Engineer: The target is a tail assembly chaperone from Staphylococcus: MEIKFNGKEYELSFGFKFMNDIDKKLGMEMNQLTMGQGISMLVPNLQEANPVAIGHTILAATSHHKKAPKTDEEISEVLDQVAEEQGYESFAEDVLKELGKRSMTQSLVPKEYRQAKKAAEKK

The starting minibinder is: SLQEKYESLVRRTENFLMVSQQLVDTFLRMSGQVLNQIAEAKRSGASKERIEELERMLEDVIRQFNERVELNRYPLNRLEKTAREIAEEAS

Predicted starting complex, target first:
Amino acid sequence: MEIKFNGKEYELSFGFKFMNDIDKKLGMEMNQLTMGQGISMLVPNLQEANPVAIGHTILAATSHHKKAPKTDEEISEVLDQVAEEQGYESFAEDVLKELGKRSMTQSLVPKEYRQAKKAAEKK
Amino acid sequence: SLQEKYESLVRRTENFLMVSQQLVDTFLRMSGQVLNQIAEAKRSGASKERIEELERMLEDVIRQFNERVELNRYPLNRLEKTAREIAEEAS
Repeated sequence: MEIKFNGKEYELSFGFKFMNDIDKKLGMEMNQLTMGQGISMLVPNLQEANPVAIGHTILAATSHHKKAPKTDEEISEVLDQVAEEQGYESFAEDVLKELGKRSMTQSLVPKEYRQAKKAAEKK
Repeated sequence: SLQEKYESLVRRTENFLMVSQQLVDTFLRMSGQVLNQIAEAKRSGASKERIEELERMLEDVIRQFNERVELNRYPLNRLEKTAREIAEEAS
């Protein structure tokens, strides 16, 4: 899945860098030790389509691109575009489904977002 | 259906409360660790600068907790609104 910013599309990445960025932003940490709770905090906020949580998701999921949106104003522009083109509820559901596809994050989202593909592949 | 909406609300509320409990538990563990370090530093005669560093660490843990509590206000309000909508539909 992707977002548009400055006439360019940026693919969202939900890998280790995303998880680490979210844990630093939304998780509790002391010294360099994170408690790994940022994704847990993000999930109920996405389920309720909190624009702030969607903004944090976009920032973290595009942070590997140098020209991706970074400032509050830039993220606000992308959020307006997401609301207009897809809506916050639909976008947040897509994020939750992406997290449900990955072995690293699937246990952190409710079962309704997890892919049935793993069951079919195990037969 | 109204039953499906109610069951969805229950699941979302339960997940929210579980995550909220984890936040409180993490706060208590982290703040407790720093408080123990402050007590130990005082017993061992550590410098004023070391004790002040630990006290700033405690303040930072409290600040982080308060910010996460503020973030949780939005989903709590949305769950409450959904509950009211279901109650109105059921009447």

Analyst: All structures and outcomes here are computed predictions, not measurements, and real binding may differ.

Engineer: Is the binder weaker or stronger with valine 24 to isoleucine and leucine 71 to phenylalanine?

Analyst: Stronger, by prediction. Leu71 touches the target's Asn45 and Val52, while the larger ring also reaches Leu26, Met41, Ala53 and His56. Position 24 makes no lasting contact either way, so filling this largely hydrophobic pocket probably explains the gain, though neither mutation is isolated. This candidate becomes the parent sequence.

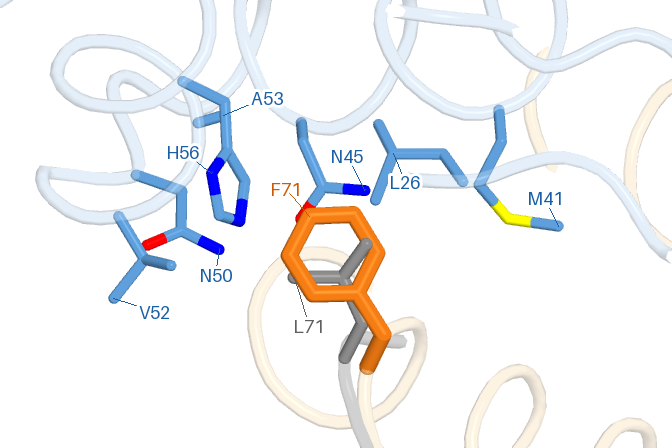
Leucine 71 to phenylalanine, with the old side chain gray, the new one orange, and target residues including Leu26, Met41 and Val52 blue. Dashes in these pictures mark polar contacts in a single prediction; the text follows the consensus of the predictions, so the two can differ.

Engineer: Good or bad for binding: asparagine 72 to isoleucine with arginine 78 to lysine?

Analyst: Neither, as modelled. Ile72 settles against the target's Met41, and Lys78 keeps a positive charge beside its Glu48. Other contacts come and go, perhaps cancelling out. The parent sequence stays.

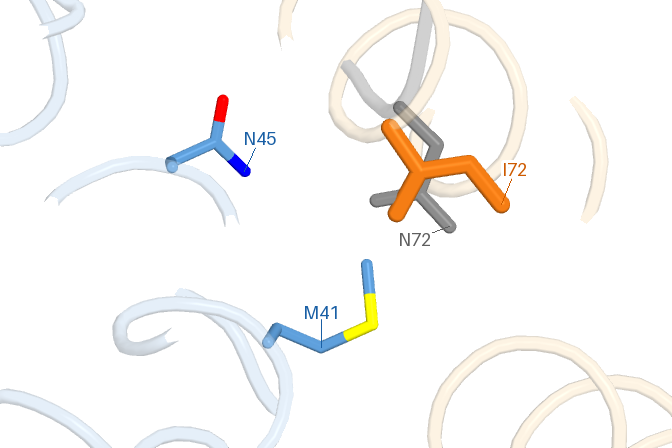
Asparagine 72 to isoleucine, beside target Met41 and Asn45.

Engineer: Evaluate glutamine 22 to glutamate: better binder, worse, or equivalent?

Analyst: Equivalent in the prediction, so it is not kept. Both side chains only graze the target's Gln37 and Ser40, and the new charge finds no partner.

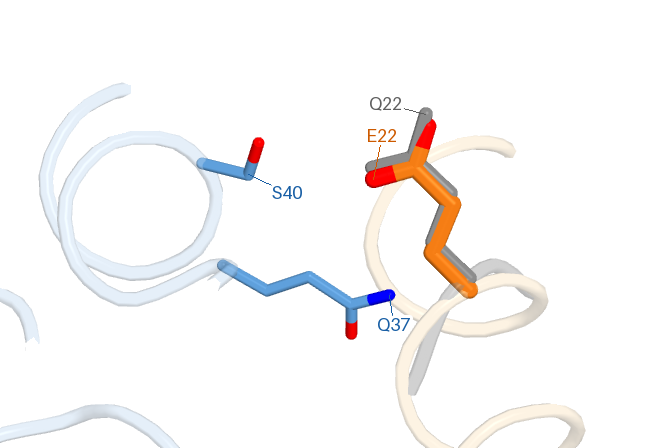
Glutamine 22 to glutamate, near target Gln37 and Ser40.

Engineer: Weaker or stronger with valine 61 to isoleucine and phenylalanine 65 to leucine?

Analyst: Neither, as computed. Both positions remain hydrophobic and only brush the target's Met28 and Met30. The parent sequence stands.

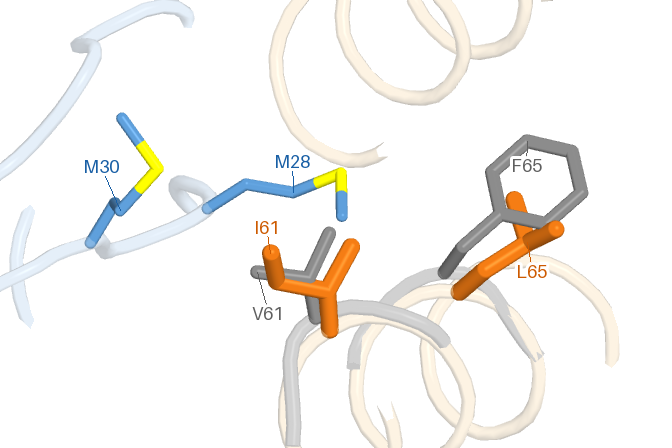
Valine 61 to isoleucine and phenylalanine 65 to leucine, near target Met28 and Met30.

Engineer: Is tyrosine 74 to tryptophan good or bad for binding?

Analyst: Good, by prediction. Tyr74 lies against the target's Asn50 and Pro51. The broader indole also covers Glu48 and Ala49 and hydrogen-bonds to the Glu48 backbone, which plausibly secures this turn of the target. The binder's Asn72 gains a hydrogen bond to target Asn45, and its Gln22 meets target Gln37. Trp74 joins the parent sequence.

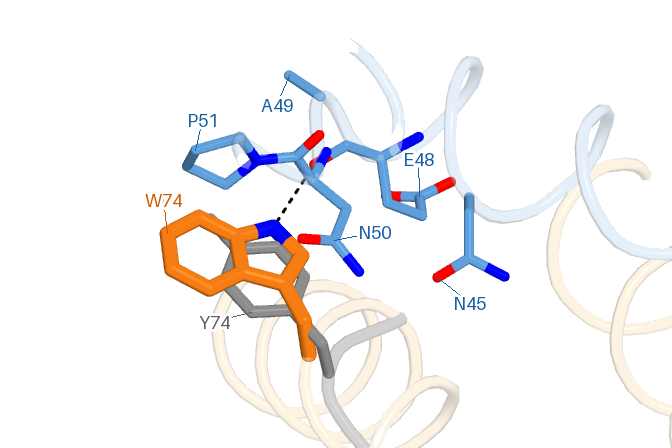
Tyrosine 74 to tryptophan, with target Glu48, Ala49, Asn50 and Pro51.

Engineer: Is threonine 26 to valine better, worse, or equivalent?

Analyst: Equivalent, as modelled. Thr26 touches the target's Met35, and the similarly sized, nonpolar valine adds Met28 and Gly36. The binder's Gln22 meanwhile slips off target Gln37. Threonine stays.

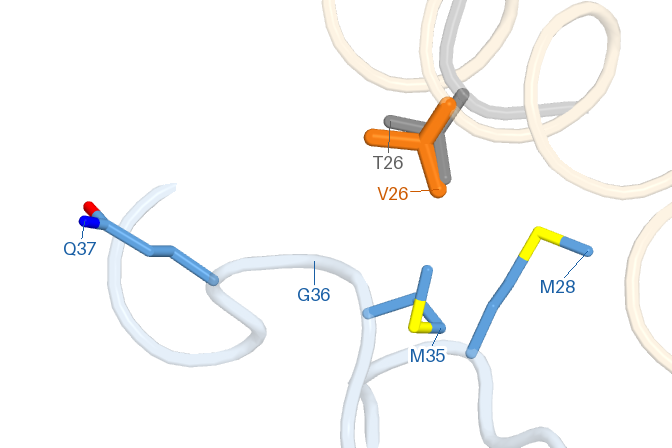
Threonine 26 to valine, among target Met28, Met35, Gly36 and Gln37.

Engineer: Weaker or stronger with arginine 68 to serine?

Analyst: Neither, in the prediction. Arg68 hydrogen-bonds to the target backbone at Lys25, Leu26 and Gly27 and rests on Leu26 and Met41, whereas serine touches only Met41. The contacts do not explain why that loss is tolerated. The parent sequence keeps arginine.

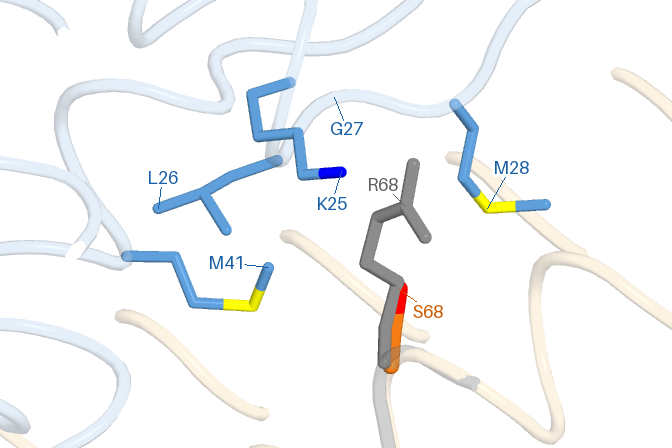
Arginine 68 to serine, with target Lys25, Leu26, Gly27 and Met41.

Engineer: Good or bad: arginine 12 to glutamine?

Analyst: Bad, with a large predicted loss. Neutral glutamine still touches the target's Glu48 but cannot keep arginine's salt bridge to it. The binder's Phe16 and Val19 also lose target Pro44 and Ser40, respectively. Its Arg78 now pairs with Glu48 without rescuing the candidate, suggesting that the placement of the charge matters. Arg12 stays.

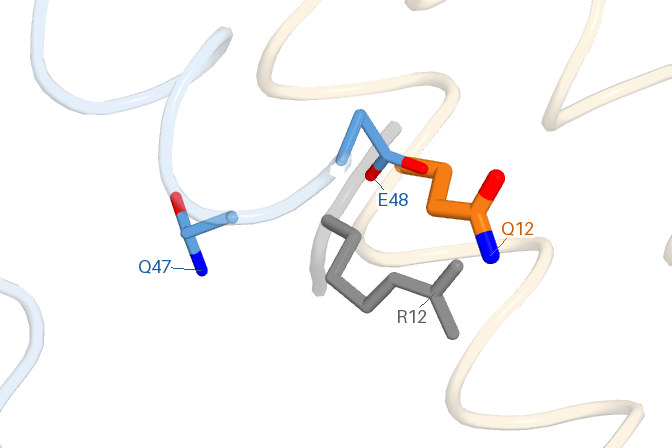
Arginine 12 to glutamine, beside target Gln47 and Glu48.

Engineer: Evaluate arginine 11 to lysine: better, worse, or equivalent?

Analyst: Equivalent, as computed. Arg11 forms a salt bridge with the target's Glu112, while lysine holds no consistent contact, so this bridge appears dispensable. The mutation is not carried forward.

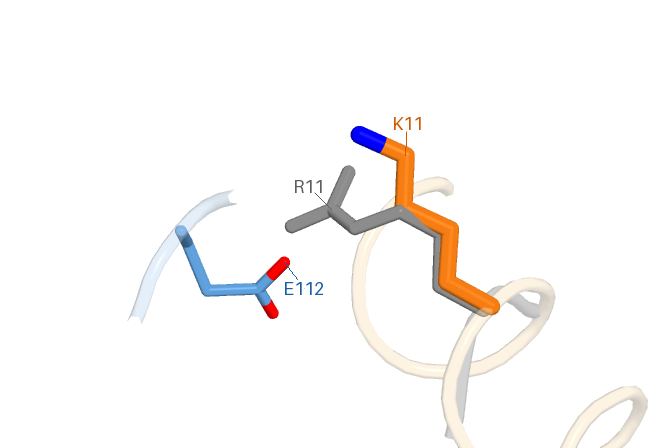
Arginine 11 to lysine, near target Glu112.

Engineer: Weaker or stronger with tryptophan 74 to asparagine?

Analyst: Much weaker, by prediction. The small polar side chain reaches only the target's Asn50, giving up Glu48, Ala49, Pro51 and the backbone hydrogen bond. Some packing elsewhere goes too. This surface seems to need a broad ring, and Trp74 remains.

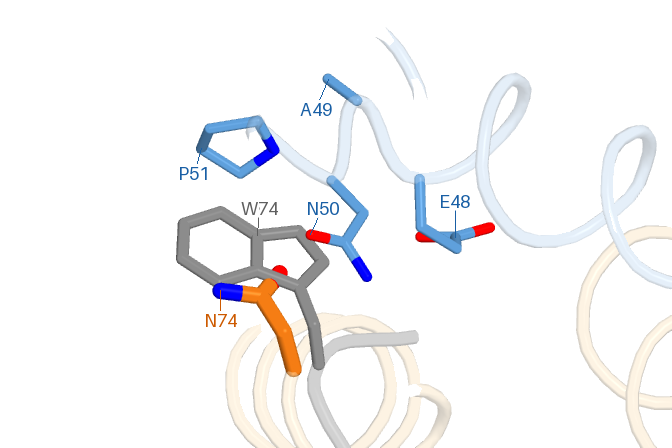
Tryptophan 74 to asparagine, with target Glu48, Ala49, Asn50 and Pro51.

Engineer: Is glutamine 22 to tyrosine good or bad?

Analyst: Bad for modelled binding. Tyrosine leans on the target's Gly36 instead of Gln37, and the binder's Phe16 loses target Pro44. The bulky ring may shift how the first helix sits. Glutamine stays.

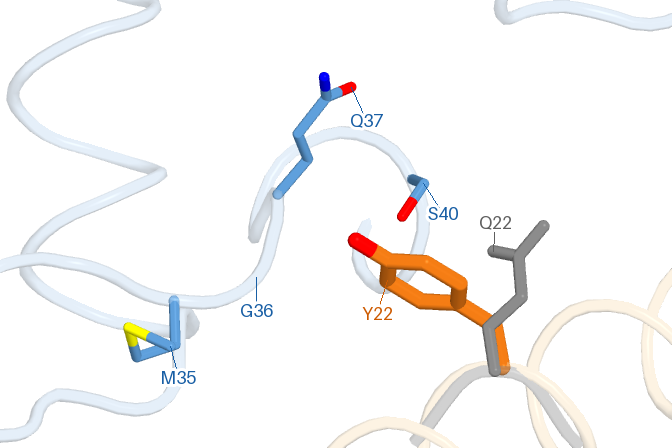
Glutamine 22 to tyrosine, near target Gly36, Gln37 and Ser40.

Engineer: Better, worse, or equivalent with phenylalanine 71 to tyrosine?

Analyst: Equivalent, as predicted. The ring occupies the same pocket and adds packing and a hydrogen bond with the target's His56, while the binder's Leu23 loses target Met41. The new bond may only repay the cost of taking a hydroxyl out of water. Phe71 remains.

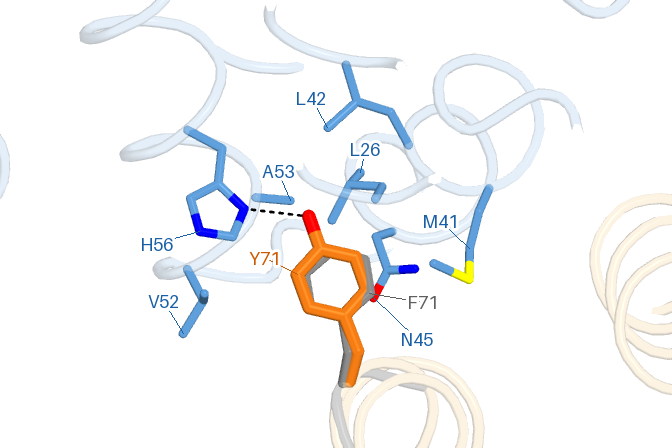
Phenylalanine 71 to tyrosine, among target Leu26, Met41, Val52 and His56.

Engineer: Weaker or stronger with proline 75 to phenylalanine?

Analyst: Far weaker, as computed. Compact Pro75 sits against the target's Asn45 and Glu48, and phenylalanine trades Asn45 for Pro44. Despite new polar contacts elsewhere, the binder's Asn15, Phe16 and Val19 lose their respective links to target Gln47, Pro44 and Ser40. The ring probably crowds the neighbouring first helix. Proline stays.

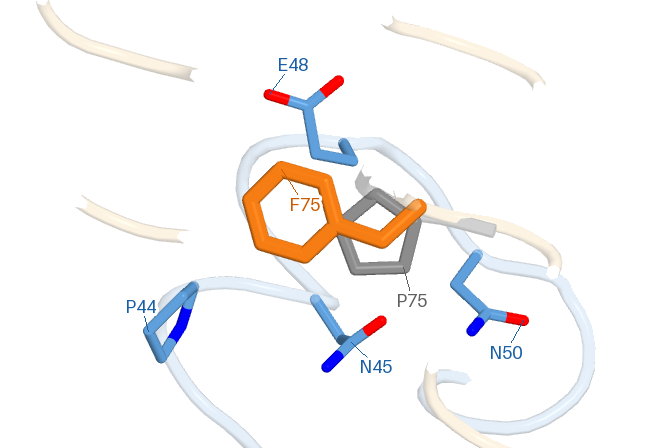
Proline 75 to phenylalanine, with target Pro44, Asn45 and Glu48.

Engineer: Good or bad: the binder's methionine 30 to phenylalanine?

Analyst: Neither, by prediction. Both hydrophobic side chains lie along the target's loop at Met28, Glu29 and Met30. The ring misses target Met35 and some contacts elsewhere lapse, apparently at little cost. The parent sequence is unchanged.

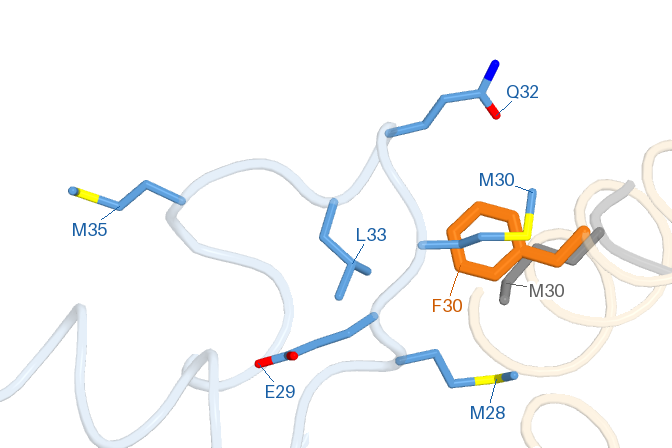
Binder methionine 30 to phenylalanine, beside target Met28, Glu29, Met30 and Met35.

Engineer: Evaluate methionine 57 to threonine with arginine 68 to tryptophan: better, worse, or equivalent?

Analyst: A worse binder, as modelled. Position 57 still touches the target's Met30. Trp68 lies against target Gly27, Met28 and Met41, keeping only the Leu26 backbone hydrogen bond, and the binder's Leu23 loses Met28. The indole may crowd the loop, or threonine may suit the helix poorly, but the candidate cannot separate these effects. Neither mutation is kept.

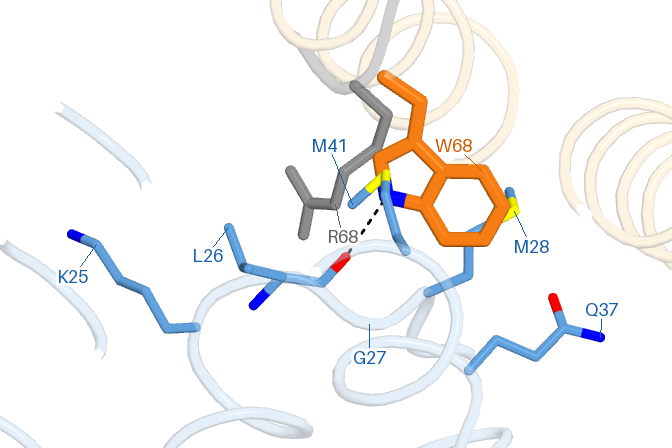
Arginine 68 to tryptophan, with target Leu26, Gly27, Met28 and Met41.

Engineer: Weaker or stronger with asparagine 15 to tryptophan?

Analyst: Stronger, in the prediction. Asn15 hydrogen-bonds to the target's Gln47, whereas tryptophan reaches a hydrophobic patch at Leu108, Val109 and Pro110. Burying that surface likely outweighs the lost bond. Elsewhere, the binder's Val34 gains target Met30, while its Gln22 and Gln64 lose some packing. Trp15 enters the parent sequence.

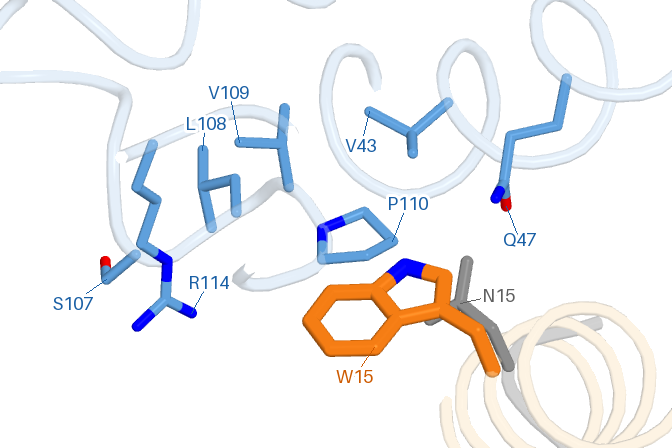
Asparagine 15 to tryptophan, with target Gln47, Leu108, Val109 and Pro110.

Engineer: Which design is best overall?

Analyst: The one carrying Trp15, Ile24, Phe71 and Trp74. It is predicted to bind far better than the start, with a confidently modelled interface: SLQEKYESLVRRTEWFLMVSQQLIDTFLRMSGQVLNQIAEAKRSGASKERIEELERMLEDVIRQFNERVEFNRWPLNRLEKTAREIAEEAS

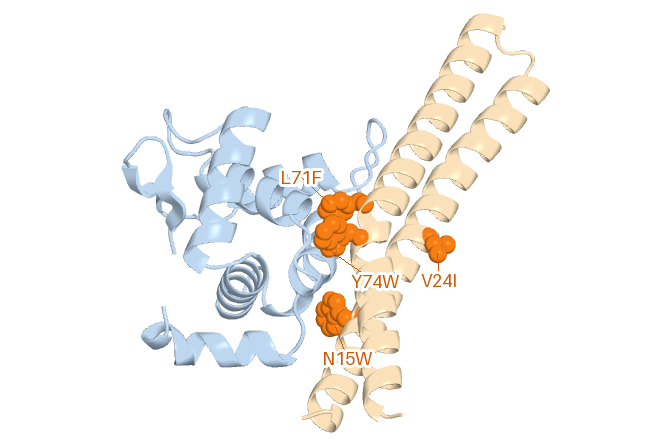
The final complex, with the target pale blue, the binder pale orange, and side chains that differ from the start as orange spheres.

Engineer: What does this target want from a binder?

Analyst: The predictions favor aromatic side chains in particular places: phenylalanine or tyrosine at binder position 71 in the pocket around target Leu26, Met41 and Val52, tryptophan at 74 across target Glu48 to Pro51, and tryptophan at 15 on target Leu108 to Pro110. They also favor arginine at 12, paired with target Glu48, and compact proline at 75. Along the target's methionine-rich loop, the binder's Leu23, Phe27 and Met30 supply hydrophobic cover, and the nonpolar swaps tried in that region change little.

They disfavor neutralizing binder position 12, shrinking 74, putting bulky rings at 22 or 75, and combining Thr57 with Trp68. Polar contacts need judging individually: the salt bridge from the binder's Arg12 appears important, while the bonds from its Arg11 or Arg68 can go with little change in expected binding.